The starting design is a helical minibinder of 71 residues, set against the outer membrane lipoprotein Omp10 from Mesorhizobium. All structures and binding effects described here are computed predictions, not measurements.

Target: MTIARKLLSAAAAASLLAAAACTTTGPSEPPAAAAPKGVEGNWIDGTGQAVSTFSSGKYTTVAAQTGEKFAEGTYTMTGATSLEITGTSLIRQTPIHTNCLLVSINQLNCTDAAGKNFVFTRRS

Starting design: MSKKEQKELKRQVKRARKKLKKLGPKSKKIREAIMITKELLVVLKQPEINDFQEDIIIYLVRRLVKIMASN

Computed backbone of the complex, before any changes:
Amino acid sequence: MTIARKLLSAAAAASLLAAAACTTTGPSEPPAAAAPKGVEGNWIDGTGQAVSTFSSGKYTTVAAQTGEKFAEGTYTMTGATSLEITGTSLIRQTPIHTNCLLVSINQLNCTDAAGKNFVFTRRS
Amino acid sequence: MSKKEQKELKRQVKRARKKLKKLGPKSKKIREAIMITKELLVVLKQPEINDFQEDIIIYLVRRLVKIMASN
């Protein structure tokens, strides 16, 4: 059957035009420096060791250097500047229940289930 | 963790860091172990260790033990 060889030859000829030249890069990018909306975004702890992300009701924390996941769960706004995190520590395999207050656009003040306080600072 | 446990772990990490630095940056593993002890000390110097920071400590200790388990 020689038809299979013709198909292989046609595939080779068509592959070279997939190189999308990047002549329309970067300069046409819209100015997208919109301010973060409330709590959504990436936040870092005071030690710089972990990045926490709030997005669309989802909460995650990963190691800043390796990306290993420390925690995951959800968050719910409990007021205009307050939220509640519910999830699981993947390191200890224990529940997380944390309440935070957005005290400025770049700072979350949080209290863990044992009443201990900590701070997140916005990274982006 | 308790303040007693925090002080004891900090002392152990300082001792391990001193021993590792005496070996020198001979290998990638030793250099990484030295960096992890520095990161551990940053967390252990916090006035309180909450659940969030305890996870960071456990993670860093696990990494340190894994590196040191190789001869």

The binder's third helix supplies most of the interface. Its Phe52, Ile56 and Tyr59 lie across target strands bearing Ala50, Phe70 and Phe120, while its Asp51 and Asp55 pair with Arg92 in a target loop. The second helix rests against target Thr47 and Gln49. Each variant is made from the baseline, meaning the best design so far.

Problem: What happens on changing glutamate 39 to asparagine and aspartate 51 to glutamate? Glu39, in helix 2, touches target Gln49 and hydrogen-bonds to Gln65. Asp51 sits by target Arg92 and Asp112.

Solution: The predicted effect is positive, and both mutations enter the baseline. The binder shifts, with Asn39 keeping only target Gln49 and Glu51 preserving the salt bridge to target Arg92. The longer acid may fit more comfortably, but either mutation could be responsible.

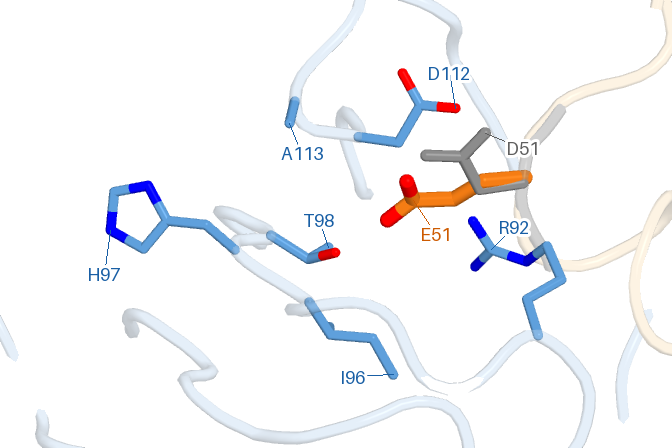
Aspartate 51 to glutamate near target Arg92 and Asp112, with the old side chain gray, the new one orange and target residues blue. In every panel, a dashed line is a polar contact in that particular model; the text follows the consensus of the predictions, so the two can differ.

Problem: How does the design respond to isoleucine 56 to arginine with leucine 60 to alanine? In helix 3, Ile56 nestles against target Gln49, Ala50 and Phe70, while Leu60 grazes that glutamine.

Solution: The pair is predicted to weaken binding greatly. Arg56 forms a salt bridge with target Asp45, but Ala60 makes no lasting contact, the binder moves, and its Phe52 leaves target Asp45 and Ala50. A long, charged side chain probably disrupts this largely nonpolar site.

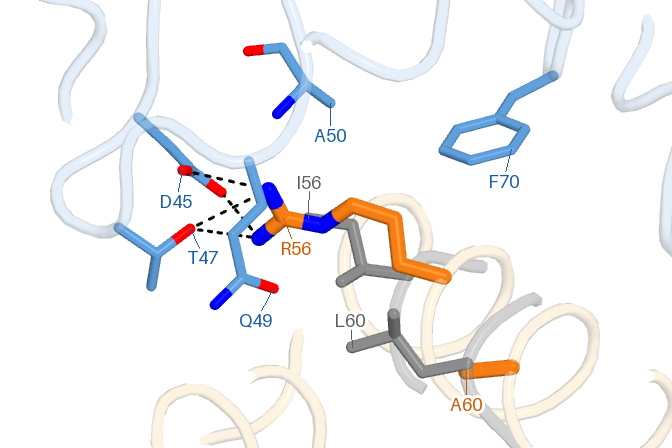
Isoleucine 56 to arginine and leucine 60 to alanine, with target Asp45, Gln49, Ala50 and Phe70.

Problem: What follows from glutamate 48 to aspartate and tyrosine 59 to phenylalanine? The loop residue Glu48 brushes target Lys116. Tyr59 lies on target Ala63, Glu68 and Phe70 and hydrogen-bonds to Thr66.

Solution: The predicted effect is negative. Asp48 behaves much as before. Phe59 keeps the ring contacts and adds target Ile91, but has no hydroxyl for target Thr66, which is the likely cost.

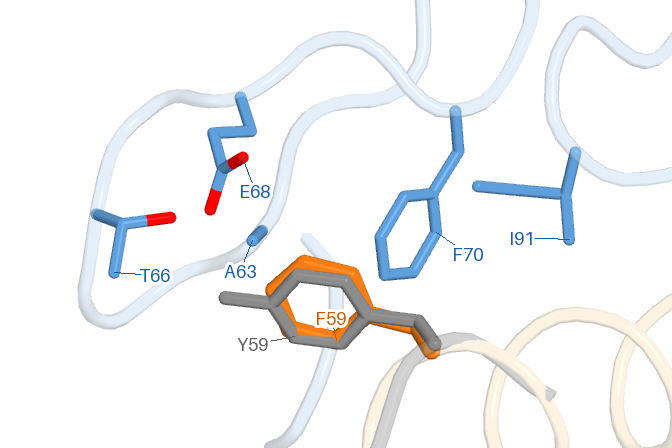
Tyrosine 59 to phenylalanine among target Ala63, Thr66, Glu68 and Phe70.

Problem: What about lysine 19 to tyrosine with phenylalanine 52 to leucine? Lys19, in helix 1, has no regular target partner. Phe52 meets target Asp45, Ala50, Thr61, Phe118 and Phe120.

Solution: This variant is predicted to strengthen binding and becomes the baseline. The binder repositions, Tyr19 reaches target Ile3, and Leu52 retains target Asp45 and Phe120. A smaller hydrophobic side chain may let the helix settle better despite touching less, though the two mutations are not separated here.

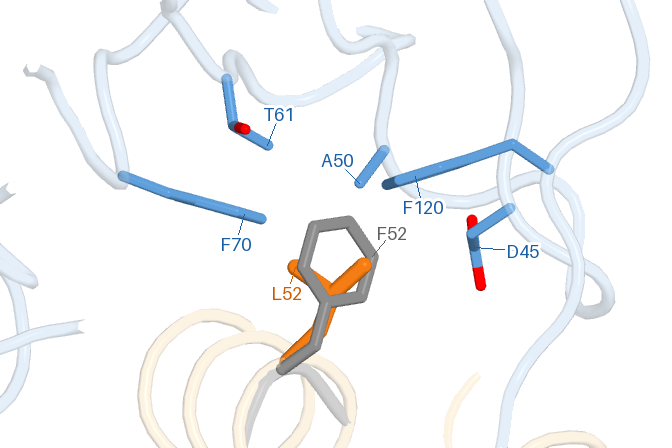
Phenylalanine 52 to leucine near target Asp45, Ala50 and Phe120, with the old binder laid onto the new pose.

Problem: How do asparagine 39 to glutamine and aspartate 55 to phenylalanine fare? Asn39 touches target Gln49. Asp55 hydrogen-bonds to target Ser89, leans on Ile91 and forms a salt bridge with Arg92.

Solution: Together they are predicted to weaken binding. Gln39 adds hydrogen bonds to target Gln49 and Gln65, and Phe55 reaches target Phe70 and Ile96. These gains apparently cannot replace the aspartate's polar bonds, even with binder Glu54 now pairing with target Arg92.

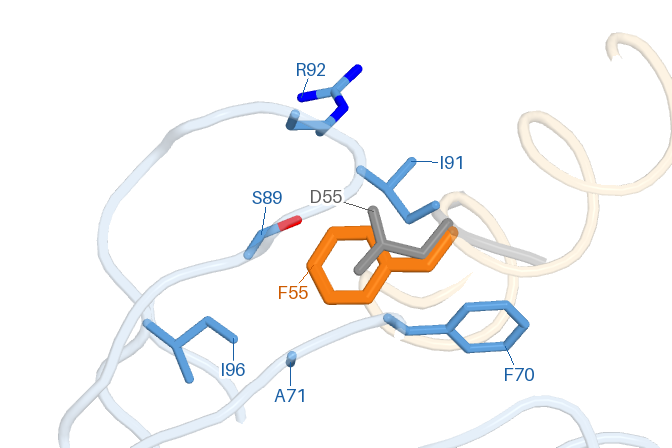
Aspartate 55 to phenylalanine beside target Phe70, Ser89, Arg92 and Ile96.

Problem: What does tyrosine 19 to leucine do alone? Tyr19 rests on target Ile3.

Solution: Predicted binding is about the same, so Tyr19 stays. Leu19 loses the contact, and the binder shifts to bring Leu52 against target Ala50. The tyrosine's contact seems dispensable, which points tentatively to Leu52 as the source of the earlier gain.

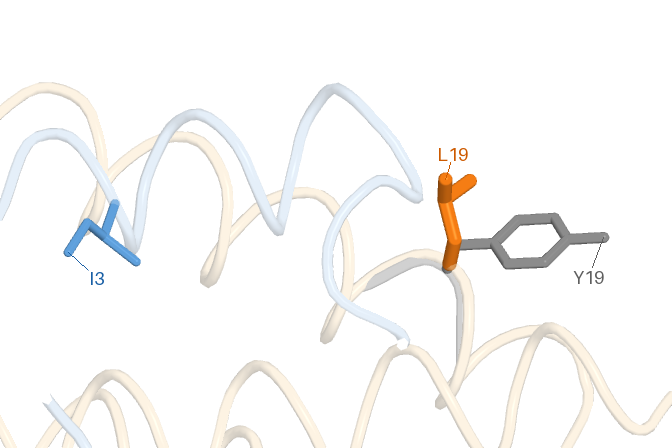
Tyrosine 19 to leucine, with target Ile3.

Problem: What comes of leucine 52 to lysine and glutamate 54 to arginine? In helix 3, Leu52 contacts target Asp45 and Phe120, and Glu54 skims target Arg92.

Solution: The predicted effect is strongly negative. Lys52 hydrogen-bonds to the target's Tyr59 and Thr61, Arg54 lies against target Arg92, and helix 2 loses contacts as the binder moves. Burying a charge beside aromatic rings and bringing two arginines together could both be costly.

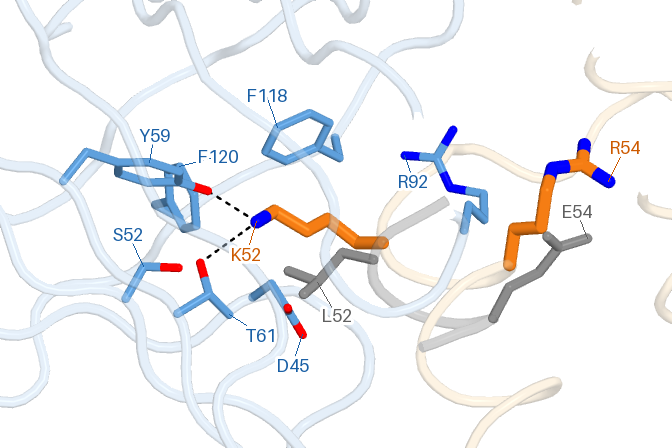
Leucine 52 to lysine and glutamate 54 to arginine, with target Tyr59, Thr61, Arg92 and Phe120.

Problem: What if the mutations are leucine 20 to valine and aspartate 55 to glutamate? Leu20, in helix 1, is off the interface, while Asp55 bonds to target Ser89 and Arg92.

Solution: Binding is predicted to weaken. Val20 also stays clear of the target. Glu55 keeps the hydrogen bond to target Ser89 but loses the salt bridge, suggesting that length matters here as well as charge. An effect of Val20 on the binder's fold cannot be excluded.

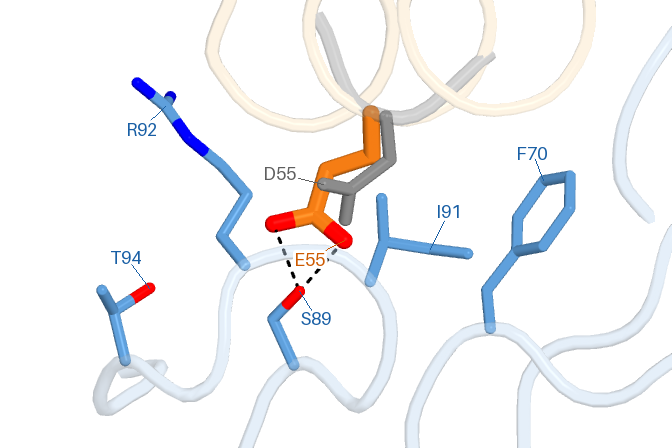
Aspartate 55 to glutamate by target Ser89, Ile91 and Arg92.

Problem: What does aspartate 55 to phenylalanine do by itself? Asp55 engages target Ser89, Ile91 and Arg92.

Solution: Its predicted effect is negative. The ring again spreads to target Phe70 and Ile96 while giving up the hydrogen bond and salt bridge. With this mutation isolated, those polar bonds appear worth more than wider nonpolar contact.

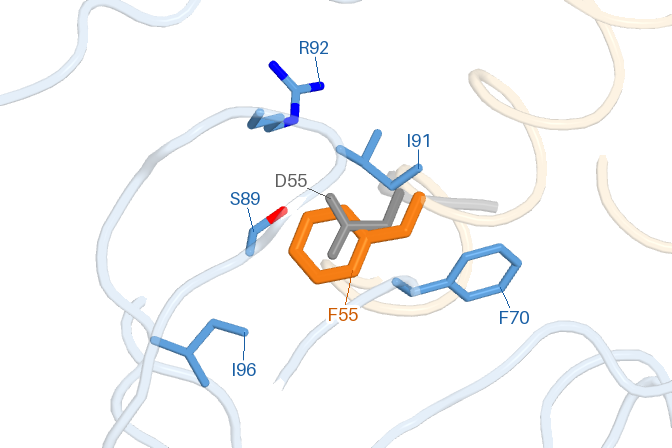
Aspartate 55 to phenylalanine amid target Phe70, Ser89, Ile91 and Arg92.

Problem: How does glutamate 51 to tyrosine combine with aspartate 55 to glutamine? Both acids form salt bridges with target Arg92.

Solution: The combination is predicted to weaken binding. Tyr51 hydrogen-bonds to target Thr94 and Gln55 to target Ser89, but neither is charged. Binder Glu54 takes up the pairing with the arginine, probably an incomplete substitute.

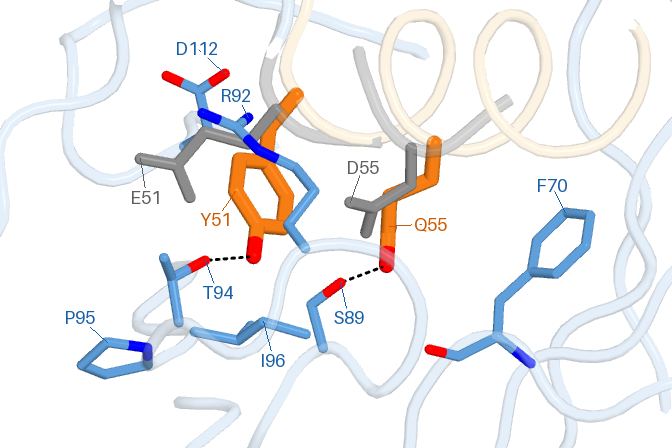
Glutamate 51 to tyrosine and aspartate 55 to glutamine, with target Ser89, Arg92, Thr94 and Asp112.

Problem: What is the effect of asparagine 39 to arginine? Asn39 touches only target Gln49.

Solution: The predicted effect is neutral, and Asn39 remains. Arg39 hydrogen-bonds to target Gln65 and makes a backbone hydrogen bond with target Gln49. At the rim of an interface, such bonds may do little more than replace bonds to water.

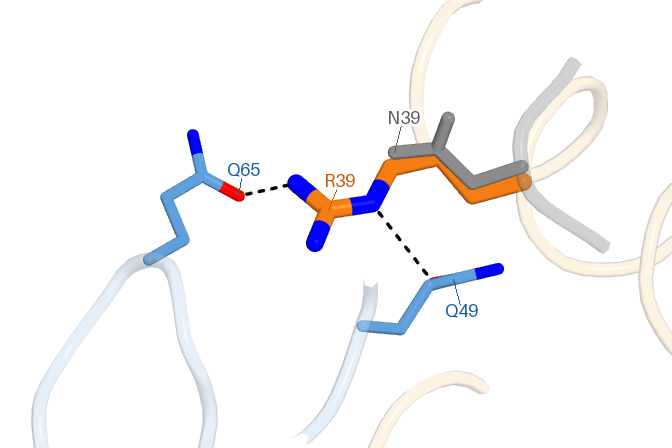
Asparagine 39 to arginine next to target Gln49 and Gln65.

Problem: What results from aspartate 55 to isoleucine and methionine 68 to tryptophan? Asp55 holds target Ser89 and Arg92, while Met68, late in helix 3, touches target Ala4.

Solution: These mutations have a negative predicted effect. Ile55 meets target Phe70, Ile91 and Arg92 without polar bonds, binder Ile56 loses target Phe70, and Trp68 finds no stable partner. Removing the aspartate is again a plausible cause, though the tryptophan may contribute.

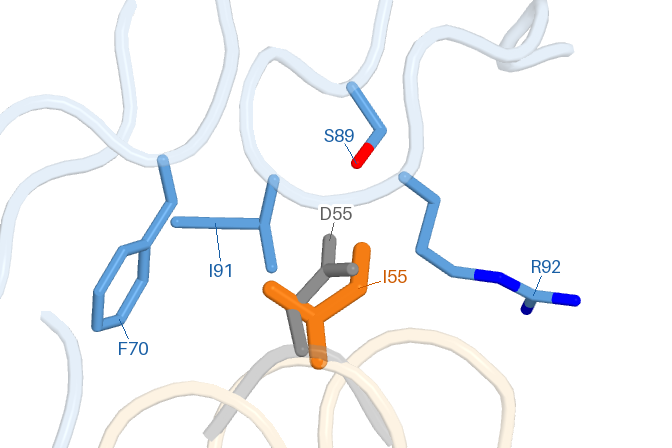
Aspartate 55 to isoleucine near target Phe70, Ser89, Ile91 and Arg92.

Problem: What about asparagine 50 to leucine with glutamate 51 to asparagine? The loop residue Asn50 lies on target Phe118. Glu51 pairs with target Arg92 and has a backbone hydrogen bond with target Asp112.

Solution: The variant is predicted to weaken binding. Leu50 adds target Lys116, but Asn51 makes only a backbone hydrogen bond with target Arg92, and binder Asp55 sits less snugly against that arginine. Losing target Asp112 may matter, although neither mutation is isolated.

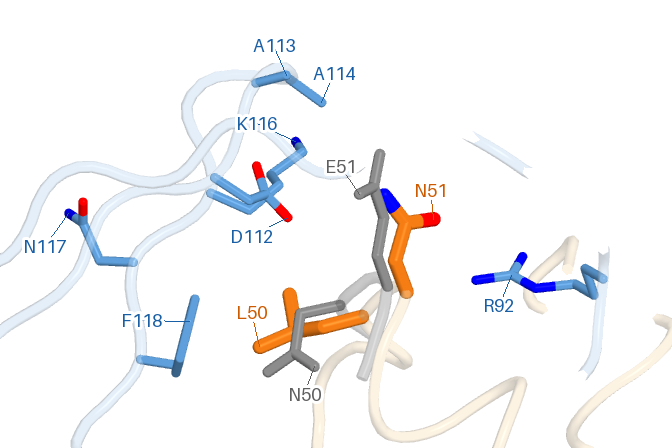
Asparagine 50 to leucine and glutamate 51 to asparagine, with target Arg92, Asp112, Lys116 and Phe118.

Problem: How does glutamate 51 to serine fare? Glu51 sits between the opposite charge of target Arg92 and the like charge of target Asp112.

Solution: Predicted binding is essentially unchanged, and Glu51 is retained. In a shifted pose, Ser51 keeps the backbone bond with target Asp112 and adds another hydrogen bond to it, while binder Glu54 pairs with target Arg92. These changes, with less repulsion, may offset the lost salt bridge.

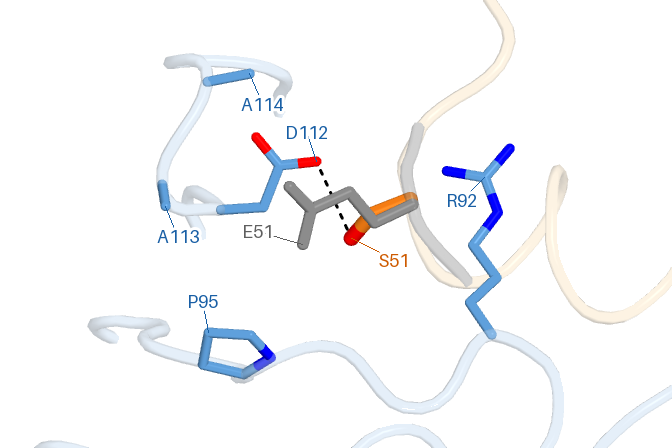
Glutamate 51 to serine beside target Arg92 and Asp112.

Problem: What follows from leucine 52 to methionine and aspartate 55 to arginine? Leu52 touches target Asp45 and Phe120, and Asp55 bonds to target Ser89 and Arg92.

Solution: Binding is predicted to weaken sharply. The binder moves, and Met52 meets target Thr61 and Phe120. Arg55 hydrogen-bonds to the target's Tyr59 but abandons target Ile91 and Arg92. Reversing the charge beside an arginine is the likelier cause, though methionine may add to it.

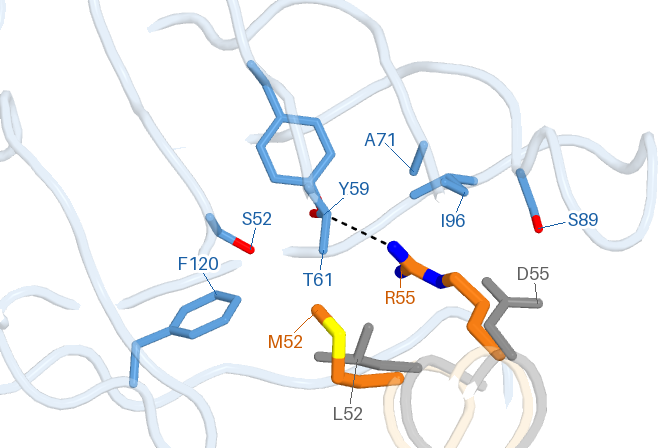
Leucine 52 to methionine and aspartate 55 to arginine, with target Tyr59, Thr61, Ser89 and Phe120.

Problem: What happens with arginine 15 to leucine and tyrosine 59 to phenylalanine? Arg15, in helix 1, makes no persistent target contact, while Tyr59 hydrogen-bonds to target Thr66.

Solution: The predicted effect is negative. Leu15 stays off the interface, and Phe59 still covers target Ala63, Glu68 and Phe70. Both variants lacking this hydroxyl fall behind, with different accompanying mutations, which supports a role for its hydrogen bond.

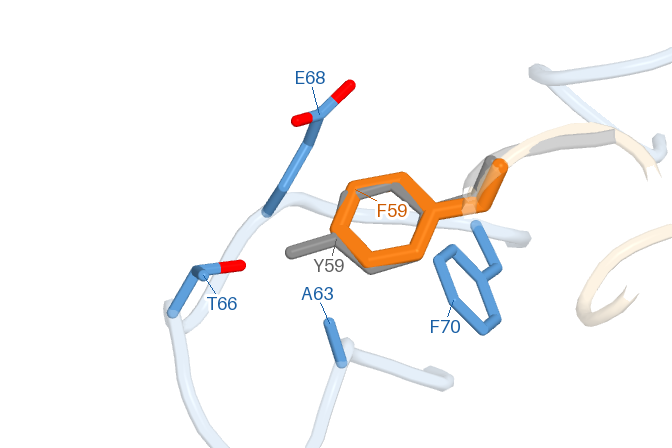
Tyrosine 59 to phenylalanine by target Ala63, Thr66, Glu68 and Phe70.

Problem: What does glutamine 53 to serine do? Gln53, in helix 3, presses against target Thr47.

Solution: It is predicted to strengthen binding and joins the baseline. Ser53 only grazes target Thr47, while binder Leu52 gains target Ala50. The smaller side chain may relieve crowding. That new contact also appears in variants that bring no gain, so it cannot explain the result alone.

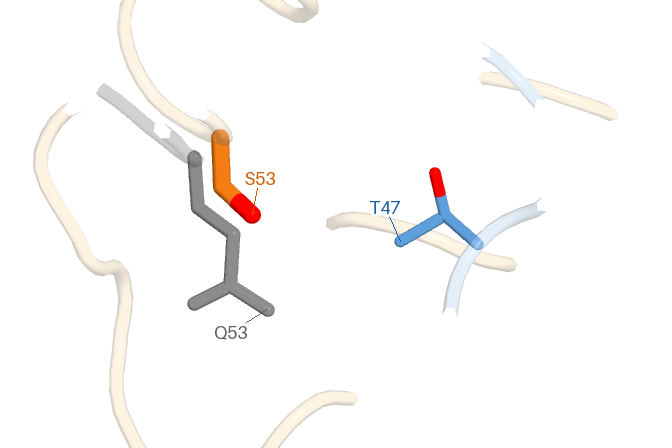
Glutamine 53 to serine next to target Thr47.

Problem: How do asparagine 39 to tyrosine and isoleucine 56 to aspartate play out? Both original residues touch target Gln49, and Ile56 also covers target Ala50 and Phe70.

Solution: The predicted effect is strongly negative. The binder cannot be placed reliably, so its new contacts are unknown. An acid probably suits this nonpolar patch poorly, echoing the arginine tried there, but Tyr39 may share the blame.

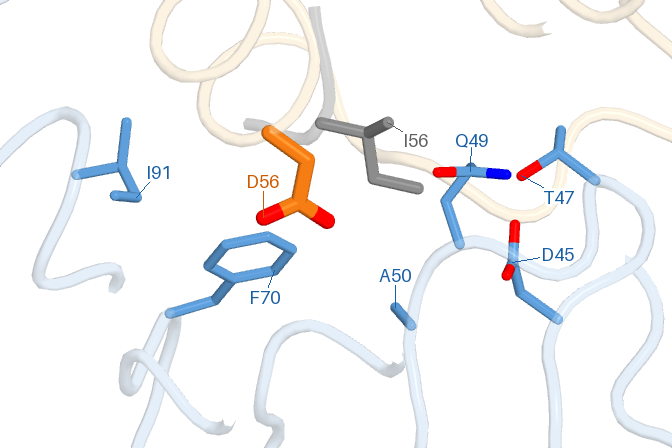
Isoleucine 56 to aspartate near target Gln49, Ala50 and Phe70, with the variant laid onto the earlier design's pose.

Problem: What comes of glutamate 51 to lysine and arginine 62 to methionine? In this baseline, Glu51 touches target Arg92 and Asp112 without a salt bridge. Arg62, in helix 3, just brushes target Ile91.

Solution: Predicted binding hardly changes, and neither mutation is kept. Met62 has no lasting contact. Lys51 brings a like charge near target Arg92 but preserves the backbone bond with target Asp112, which may matter more than charge here.

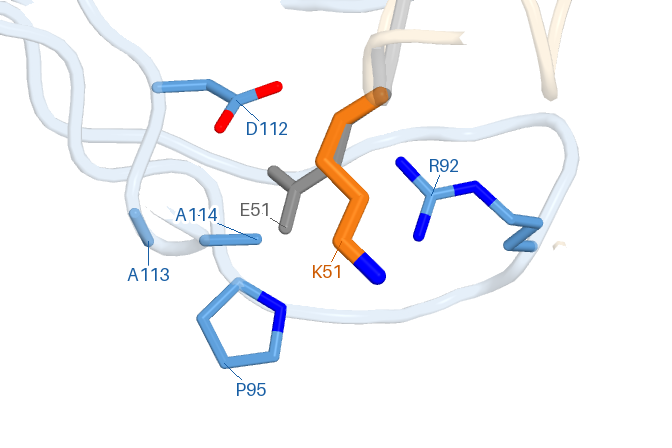
Glutamate 51 to lysine near target Arg92 and Asp112.

The best design overall carries glutamate 39 to asparagine, aspartate 51 to glutamate, lysine 19 to tyrosine, phenylalanine 52 to leucine and glutamine 53 to serine. Together these are predicted to strengthen binding greatly over the start, and the interface is modelled with confidence.

Final design: MSKKEQKELKRQVKRARKYLKKLGPKSKKIREAIMITKNLLVVLKQPEINELSEDIIIYLVRRLVKIMASN

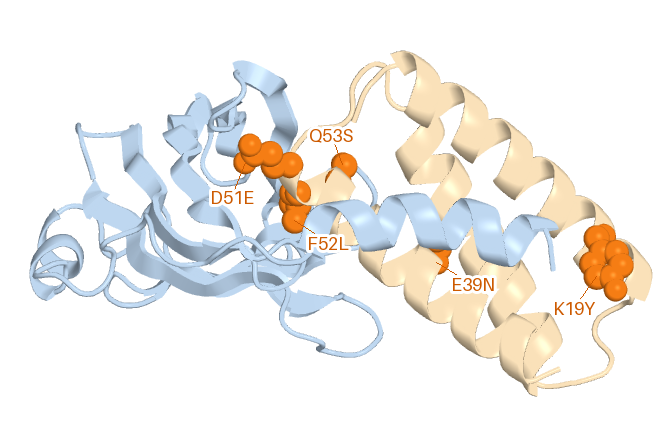
The whole final complex, with the target pale blue, the binder pale orange and side chains that differ from the start as orange spheres.

Against this target, the predictions favor a third helix that combines compact hydrophobic side chains with well-placed polar groups. Binder Leu52 covers target Asp45, Ala50 and Phe120, and binder Ile56 covers target Gln49, Ala50 and Phe70. Position 55 favors aspartate, which reaches both target Ser89 and Arg92, and every variant replacing it falls behind. Position 59 favors tyrosine, with a ring for target Phe70 and a hydroxyl for target Thr66. At position 53, the small serine is preferred to glutamine. Binder Val42 and Val43 lend support against target Thr47, as does binder Ile58 against target Ile91 and Arg92, though none of these is varied.

Binder positions 19, 39 and 51 appear more tolerant, and the tolerated changes at 51 keep the backbone bond with target Asp112. The predictions argue against a charge at 52 or 56, a positive charge at 55 and loss of the hydroxyl at 59, although each of these lessons rests on paired mutations. Most directly, they discourage trading the polar bonds of binder Asp55 for a larger nonpolar surface.